Biochemist: The target is a bacterial winged helix-turn-helix transcriptional regulator: MKTRENNTPALTREALESAAHCLRTLAHPIRLQIVALLLSDELTVGDLASACQVTPAAASTHLGLMKDRGILRAERRGREVYYLVDETAVSGIIDCLRNRFGQK

The starting nanobody, numbered sequentially along its chain, is: QVQLQESGGGLVQPGGSLRLSCAASGSTFVFNIMGWYRQPPGKQREWVATIRLSGRTEYADSVKGRFAISRDNAKNTVYLQMNDLKPEDTAVYYCNAEGIFFESWGQGTQVTVSS

Computed backbone of the complex, before any changes:
Amino acid sequence: MKTRENNTPALTREALESAAHCLRTLAHPIRLQIVALLLSDELTVGDLASACQVTPAAASTHLGLMKDRGILRAERRGREVYYLVDETAVSGIIDCLRNRFGQK
Amino acid sequence: QVQLQESGGGLVQPGGSLRLSCAASGSTFVFNIMGWYRQPPGKQREWVATIRLSGRTEYADSVKGRFAISRDNAKNTVYLQMNDLKPEDTAVYYCNAEGIFFESWGQGTQVTVSS
């Protein structure tokens, strides 16, 4: 096993495949908005639907897709289901988008 | 363009109360975090309180138990109820709102606590 240099991990073929899968899953305006919200807050499906201006059914569909693809995990809390960001790369991706496309 | 407008500042005696309001306009809206900061005379701007879209709140130690932050998402407005005011609370108070890809600041409202 080769020792990696500090702060510059190598990108294996397997890593590139995983990165591409993650990016394909995030390539939708509503899904980007959802993960950005979930990085900073714990929100119900209803909260997310309202914030993204979609129906609860549409929000659930996006959330389920991202859960099935490993971006999110679901956690039941009482009668509500909460989704949490499970993919560690998401925060970096969102920060990059803020830098390139953010206002102000 | 998102614009934040504070109101409710003024002169009050020690032990008194004030309620600050901050209304956001010019956006389809939703701020995931809204909050209040203050700049005392001759000092750096410091954090006071934040409230998340979920309603979760956090406070600086110096104001816990005396200040209460709240928000009305339908009105795009955040409030700061300030009770038991002290001379050290004298400052310009600024509203802050963080959206997904932007941040905005208000112009500030003066709060003066003196005898």

Where is the site?

Structural biologist: It spans the target's helical residues around Q33 to S40, D47 to C52 and L97 to F101, plus adjoining loops. All structures and outcomes here are model predictions, with nothing measured.

Biochemist: Each step mutates the parent sequence, the best so far. Changing F to A at position 29 and N to G at position 32 would impair recognition. True?

Structural biologist: Not true; predicted recognition improves, and both mutations carry forward. In CDR1, F29 only grazes target Q53, and N32 target L37, S40 and D41. Afterwards, just a faint G32 contact with L37 remains, and binder I100 leaves L37. Contacts don't explain the gain.

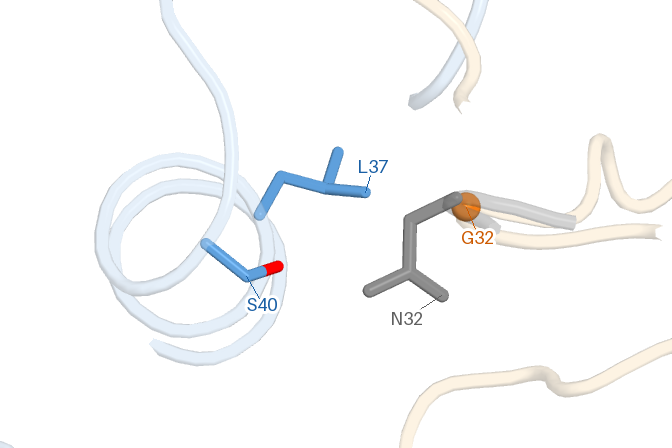
N to G at position 32 near target L37 and S40, with the old side chain gray, the new orange and target residues blue. Each close-up shows one of several predicted models, with close polar atoms joined by dashes; some don't hold up in repeat predictions, and the text doesn't count them.

Biochemist: Does V to P at position 30, with L to I at position 53, reduce affinity?

Structural biologist: Yes, predicted affinity decreases. The parent's V30 rests against target A51, while L53 in CDR2 meets target L43 and hydrogen-bonds through its backbone to D41. The variant cannot be placed reliably; proline may constrain CDR1 unfavorably.

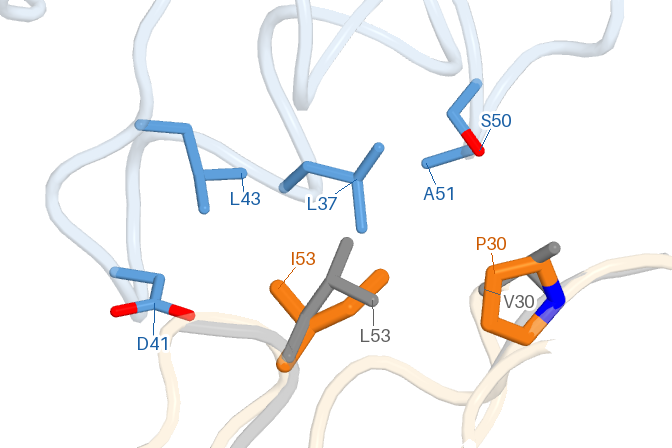
The mutations at positions 30 and 53, with target L37, D41, L43, S50 and A51.

Biochemist: Does R to K at position 52, with L to I at position 53, improve complementarity?

Structural biologist: No, modelled binding is about unchanged, so the parent stays. Lysine keeps arginine's hydrogen bond to the target's S40 backbone, and isoleucine keeps leucine's contacts. Binder R56 gains a salt bridge to target E42, without evident benefit.

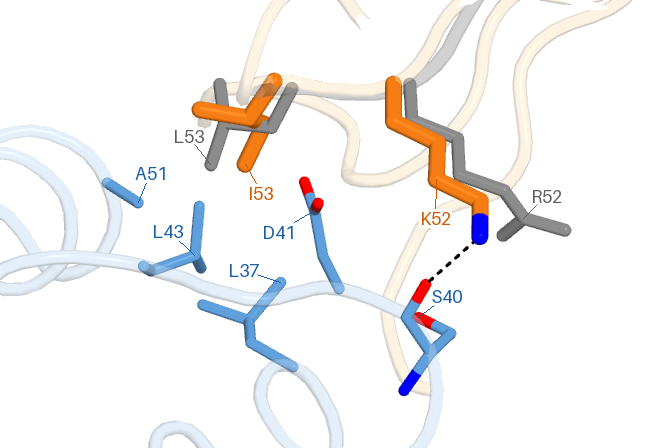
The mutations at positions 52 and 53, with target L37, S40, D41, L43 and A51.

Biochemist: I need something at least as good as the parent. Does T to I at position 28, with I to L at position 100, qualify?

Structural biologist: Yes, it roughly matches the parent in prediction, without replacing it. Position 28 loses its hydrogen bonds to target Q53. In CDR3, L100 gives up target Q33 but keeps A36 and the backbone hydrogen bond to R98.

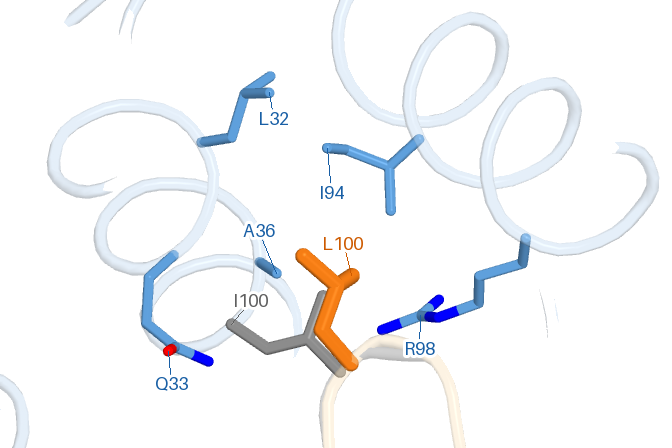
I to L at position 100, with target L32, Q33, A36, I94 and R98.

Biochemist: Combining L to I at position 53 with I to L at position 100 would impair recognition. True?

Structural biologist: Not true; predicted recognition improves greatly, and both join the parent sequence. I53 adds target L37 and A51 to its L43 contact, so its branched shape seems to suit this hydrophobic patch. L100 still holds target A36 and R98. Binder V30 gains target Q33 and binder F101 gains target G102, though binder T28 loses its backbone bond to Q53. Neither mutation brought a gain in earlier pairings, so they may cooperate.

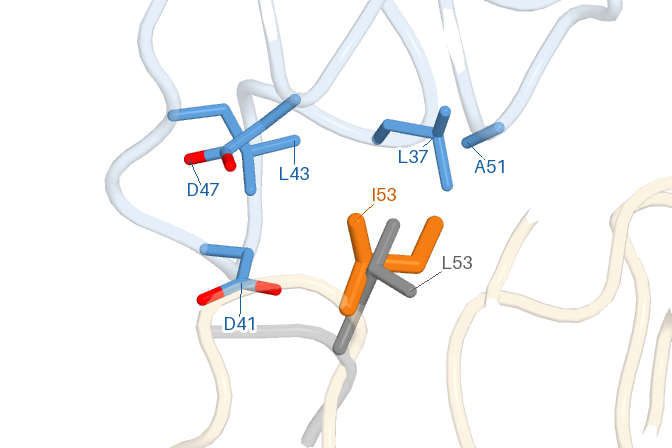
L to I at position 53, with target L37, D41, L43, D47 and A51.

Biochemist: Does R to L at position 52, with S to G at position 54, reduce affinity?

Structural biologist: Yes, predicted affinity falls sharply, and no dependable pose emerges. The parent's R52 hydrogen-bonds to the target's S40 backbone, and S54 bonds twice to target D41. Both polar side chains disappear, plausibly unfastening CDR2.

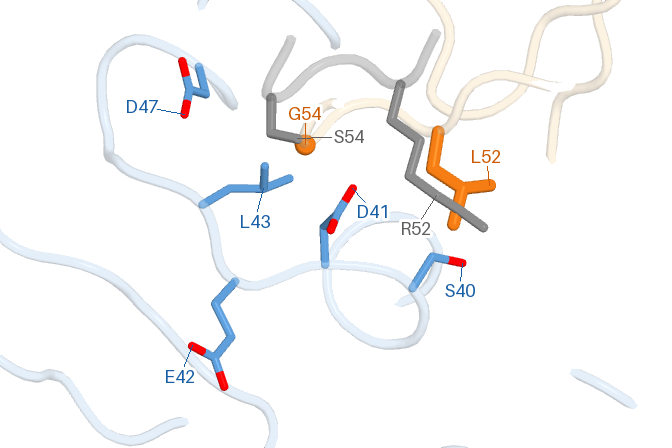
The mutations at positions 52 and 54, with target S40, D41, E42, L43 and D47.

Biochemist: Does V to I at position 30, with F to D at position 102, improve complementarity?

Structural biologist: No, modelled binding is much worse. Position 30 trades target Q33 for C52, and D102 still meets target Q103, without the aromatic ring. Binder I53, L100 and F101 lose target A51, A36 and G102, respectively, suggesting a wider loosening.

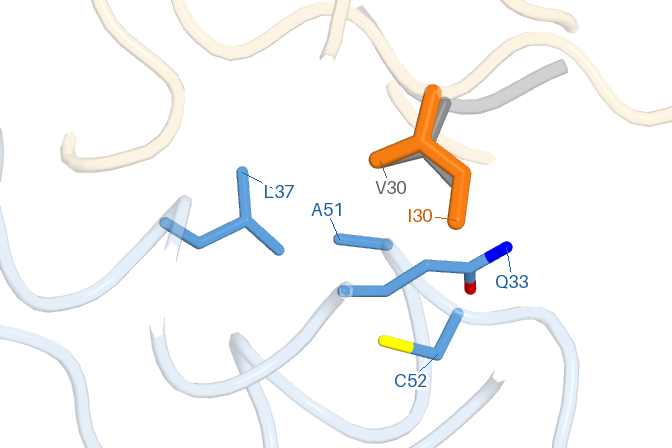
V to I at position 30, with target Q33, L37, A51 and C52.

Biochemist: Does L to F at position 100, with F to W at position 101, at least equal the parent?

Structural biologist: No, it is predicted to fall far short, with its placement uncertain. In the parent, L100 sits against target A36, and binder F101 nestles among target L97, R98, F101 and G102. Two larger rings may overcrowd that space.

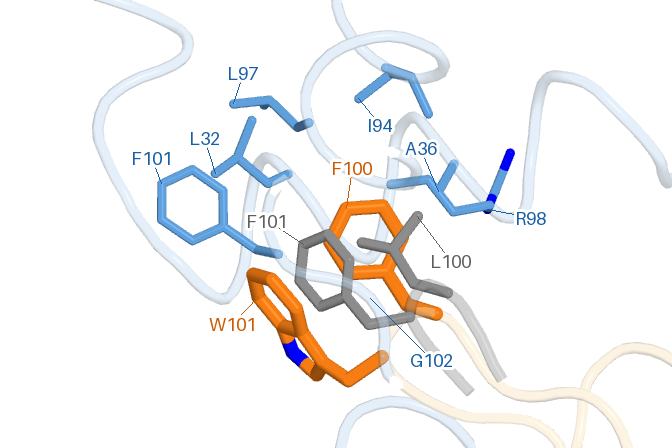
The mutations at positions 100 and 101, with target L32, A36, I94, L97, R98, F101 and G102.

Biochemist: Changing F to S at position 101 and F to Y at position 102 would impair recognition. True?

Structural biologist: True, severely, in the prediction, which yields no trustworthy pose. Serine removes the ring lying against target L97 and F101, while tyrosine only adds a hydroxyl beside target Q103. The lost ring is the likelier cause.

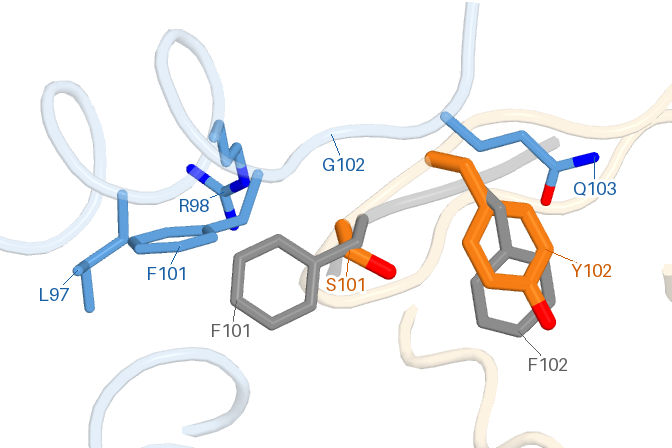
The mutations at positions 101 and 102, with target L97, R98, F101, G102 and Q103.

Biochemist: Does R to K at both positions 52 and 56 reduce affinity?

Structural biologist: No, predicted affinity increases, and both lysines carry forward. K52 preserves the bond to the target's S40 backbone and lies against acidic D41, which suits a positive charge. Position 56 loses a marginal S40 contact. The gain has no clear contact explanation.

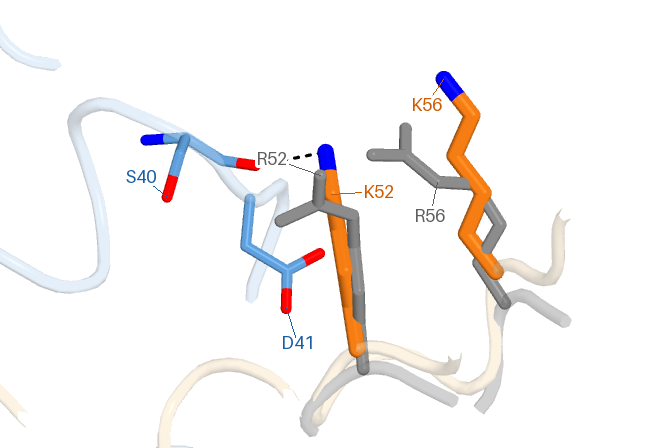
R to K at positions 52 and 56, with target S40 and D41.

Biochemist: Does T to I at position 28, with G to R at position 55, improve complementarity?

Structural biologist: No, modelled binding worsens. Position 28 loses a faint contact with target Q53, and position 55 makes no lasting contact either way. Perhaps CDR2 needs glycine's flexibility; the contacts don't say.

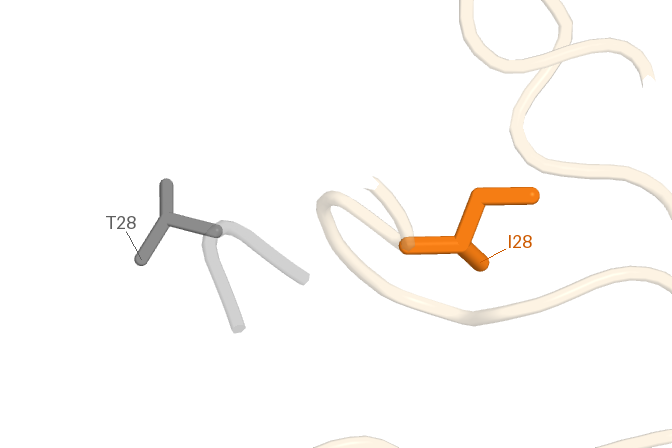
T to I at position 28, with the old binder laid onto the new pose and no target residue near enough to draw.

Biochemist: Does M to L at position 34, with F to D at position 102, at least match the parent?

Structural biologist: No, it is predicted to fall far below. Position 34 stays out of the interface, while D102 only brushes target Q103, where phenylalanine sat firmly. Binder L100 gains target Q33, but binder I53 and F101 again lose target A51 and G102.

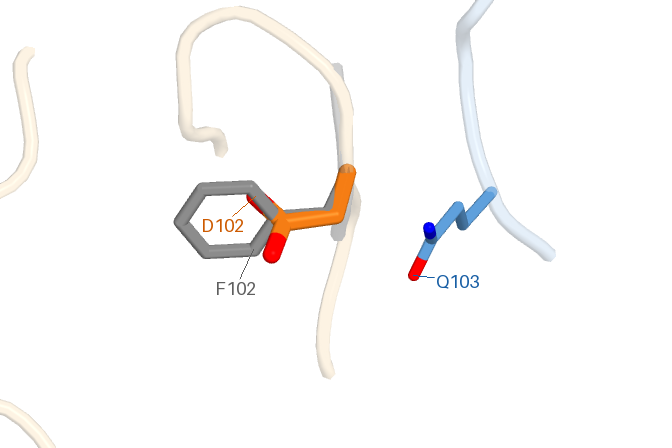
F to D at position 102, with target Q103.

Biochemist: Changing G to P at position 32 and F to D at position 102 would impair recognition. True?

Structural biologist: True; predicted recognition suffers greatly. P32 presses more closely against target L37 than glycine does, and binder L100 also reaches it, but binder V30 and I53 lose it, perhaps displaced. The contact from position 102 to target Q103 weakens again.

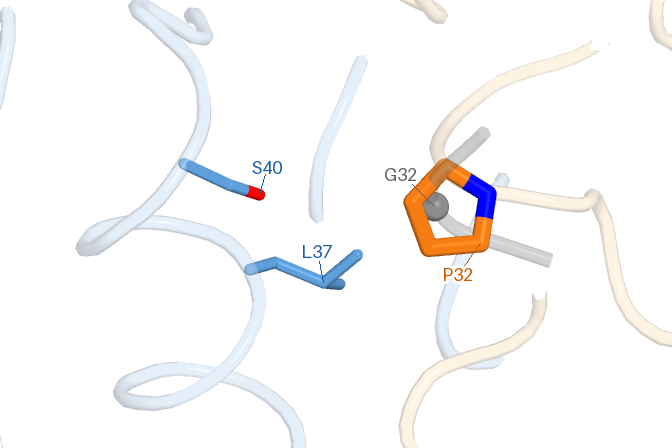
G to P at position 32, with target L37 and S40.

Biochemist: Does V to P at position 30, with F to D at position 102, reduce affinity?

Structural biologist: Yes, predicted affinity drops steeply. Of valine's target partners, Q33, L37, A51 and C52, proline keeps only A51. D102 still touches target Q103, yet every variant carrying it fares much worse, implicating aspartate without isolating it.

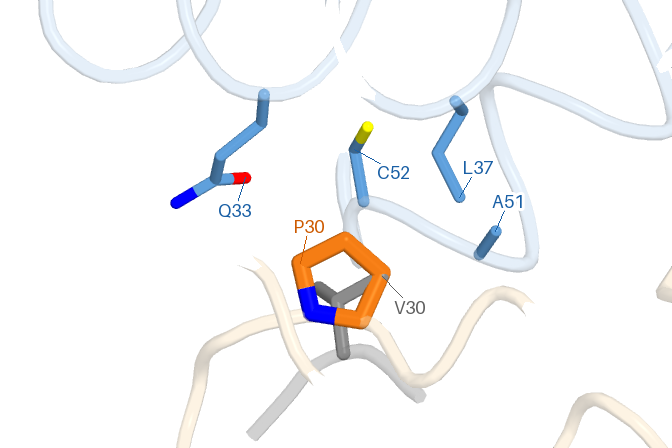
V to P at position 30, with target Q33, L37, A51 and C52.

Biochemist: Does V to E at position 30, with L to S at position 100, improve complementarity?

Structural biologist: No, modelled binding worsens greatly. E30 retains only target L37, and S100 only the backbone bond to target R98. Binder I53 also loses target L37 and A51. Polar side chains seem poorly suited to this largely nonpolar surface.

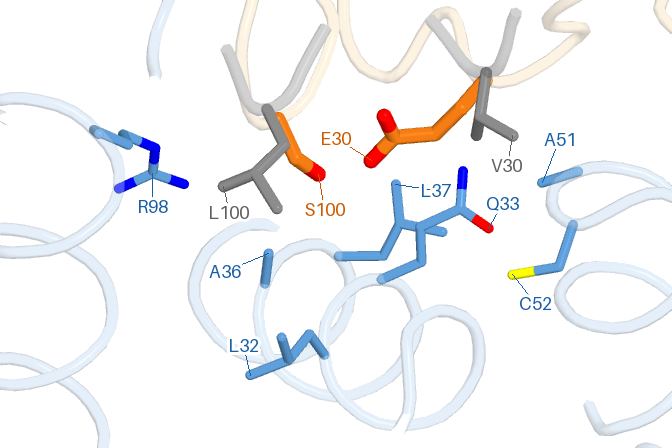
The mutations at positions 30 and 100, with target L32, Q33, A36, L37, A51, C52 and R98.

Biochemist: Does G to A at position 32, with K to G at position 52, at least equal the parent?

Structural biologist: No, it is predicted to fall far short, without a convincing pose. Alanine adds bulk beside target L37, and glycine removes the side chain engaging target S40 and D41. Either could be responsible.

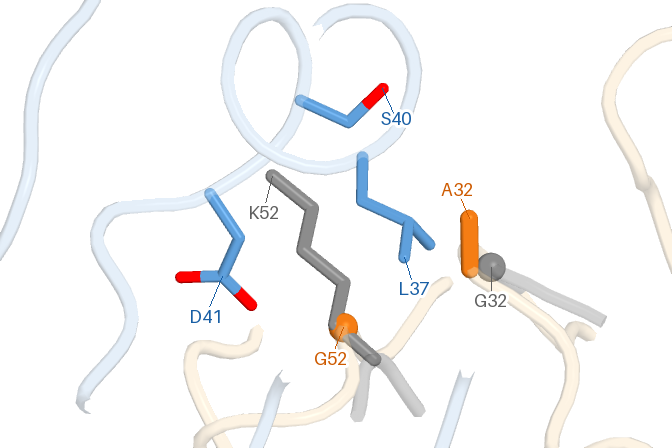
The mutations at positions 32 and 52, with target L37, S40 and D41.

Biochemist: Changing A to Q at position 29 and S to P at position 54 would impair recognition. True?

Structural biologist: True; predicted recognition is far poorer, and the pose is uncertain. The parent's A29 merely skims target Q53. Proline, however, lacks both the hydroxyl and the backbone NH that serine can offer target D41, making it the likelier cause.

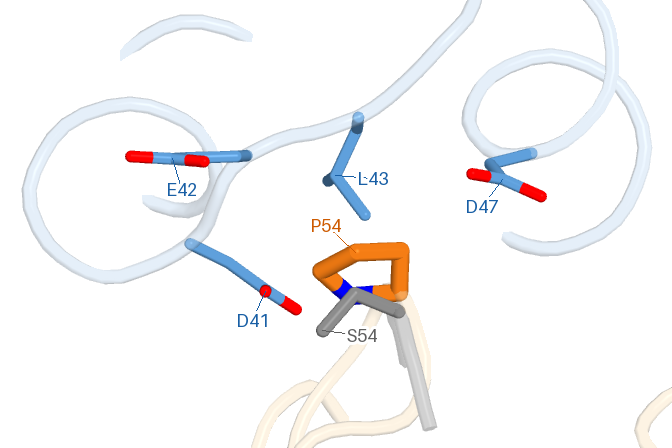
S to P at position 54, with the variant laid onto the earlier design's pose beside target D41, E42, L43 and D47.

Biochemist: Which design comes out best?

Structural biologist: The one with A29, G32, K52, I53, K56 and L100, predicted to bind far better than the start, with a confidently modelled interface: QVQLQESGGGLVQPGGSLRLSCAASGSTAVFGIMGWYRQPPGKQREWVATIKISGKTEYADSVKGRFAISRDNAKNTVYLQMNDLKPEDTAVYYCNAEGLFFESWGQGTQVTVSS

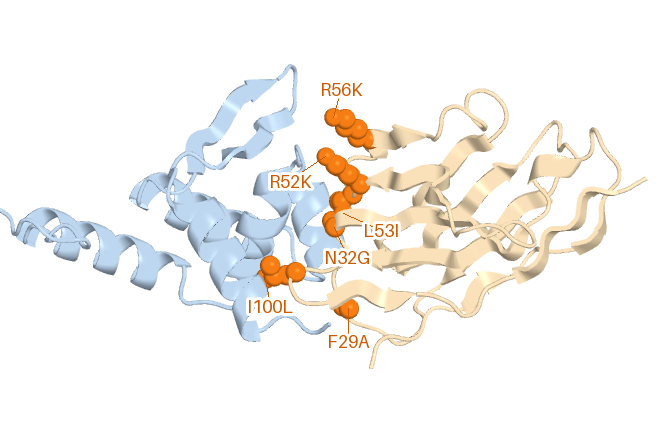
The final complex, target pale blue and binder pale orange, with side chains that differ from the start as orange spheres.

Biochemist: What does this target want from a binder?

Structural biologist: The predictions favor compact hydrophobic side chains at binder positions 30 and 53, valine and isoleucine, sharing target L37 and A51. They favor a basic residue at 52 and serine at 54 to hydrogen-bond with the target's S40 and D41. In CDR3, they favor leucine at 100 against target A36 and R98, and phenylalanines at 101 and 102 along target L97 to Q103.

Because mutations come in pairs, individual blame is inferred. Still, the predictions argue against proline at binder positions 30, 32 or 54, polar replacements at 30, 100 or 101, larger rings at 100 and 101, losing the charge at 52, and aspartate at 102.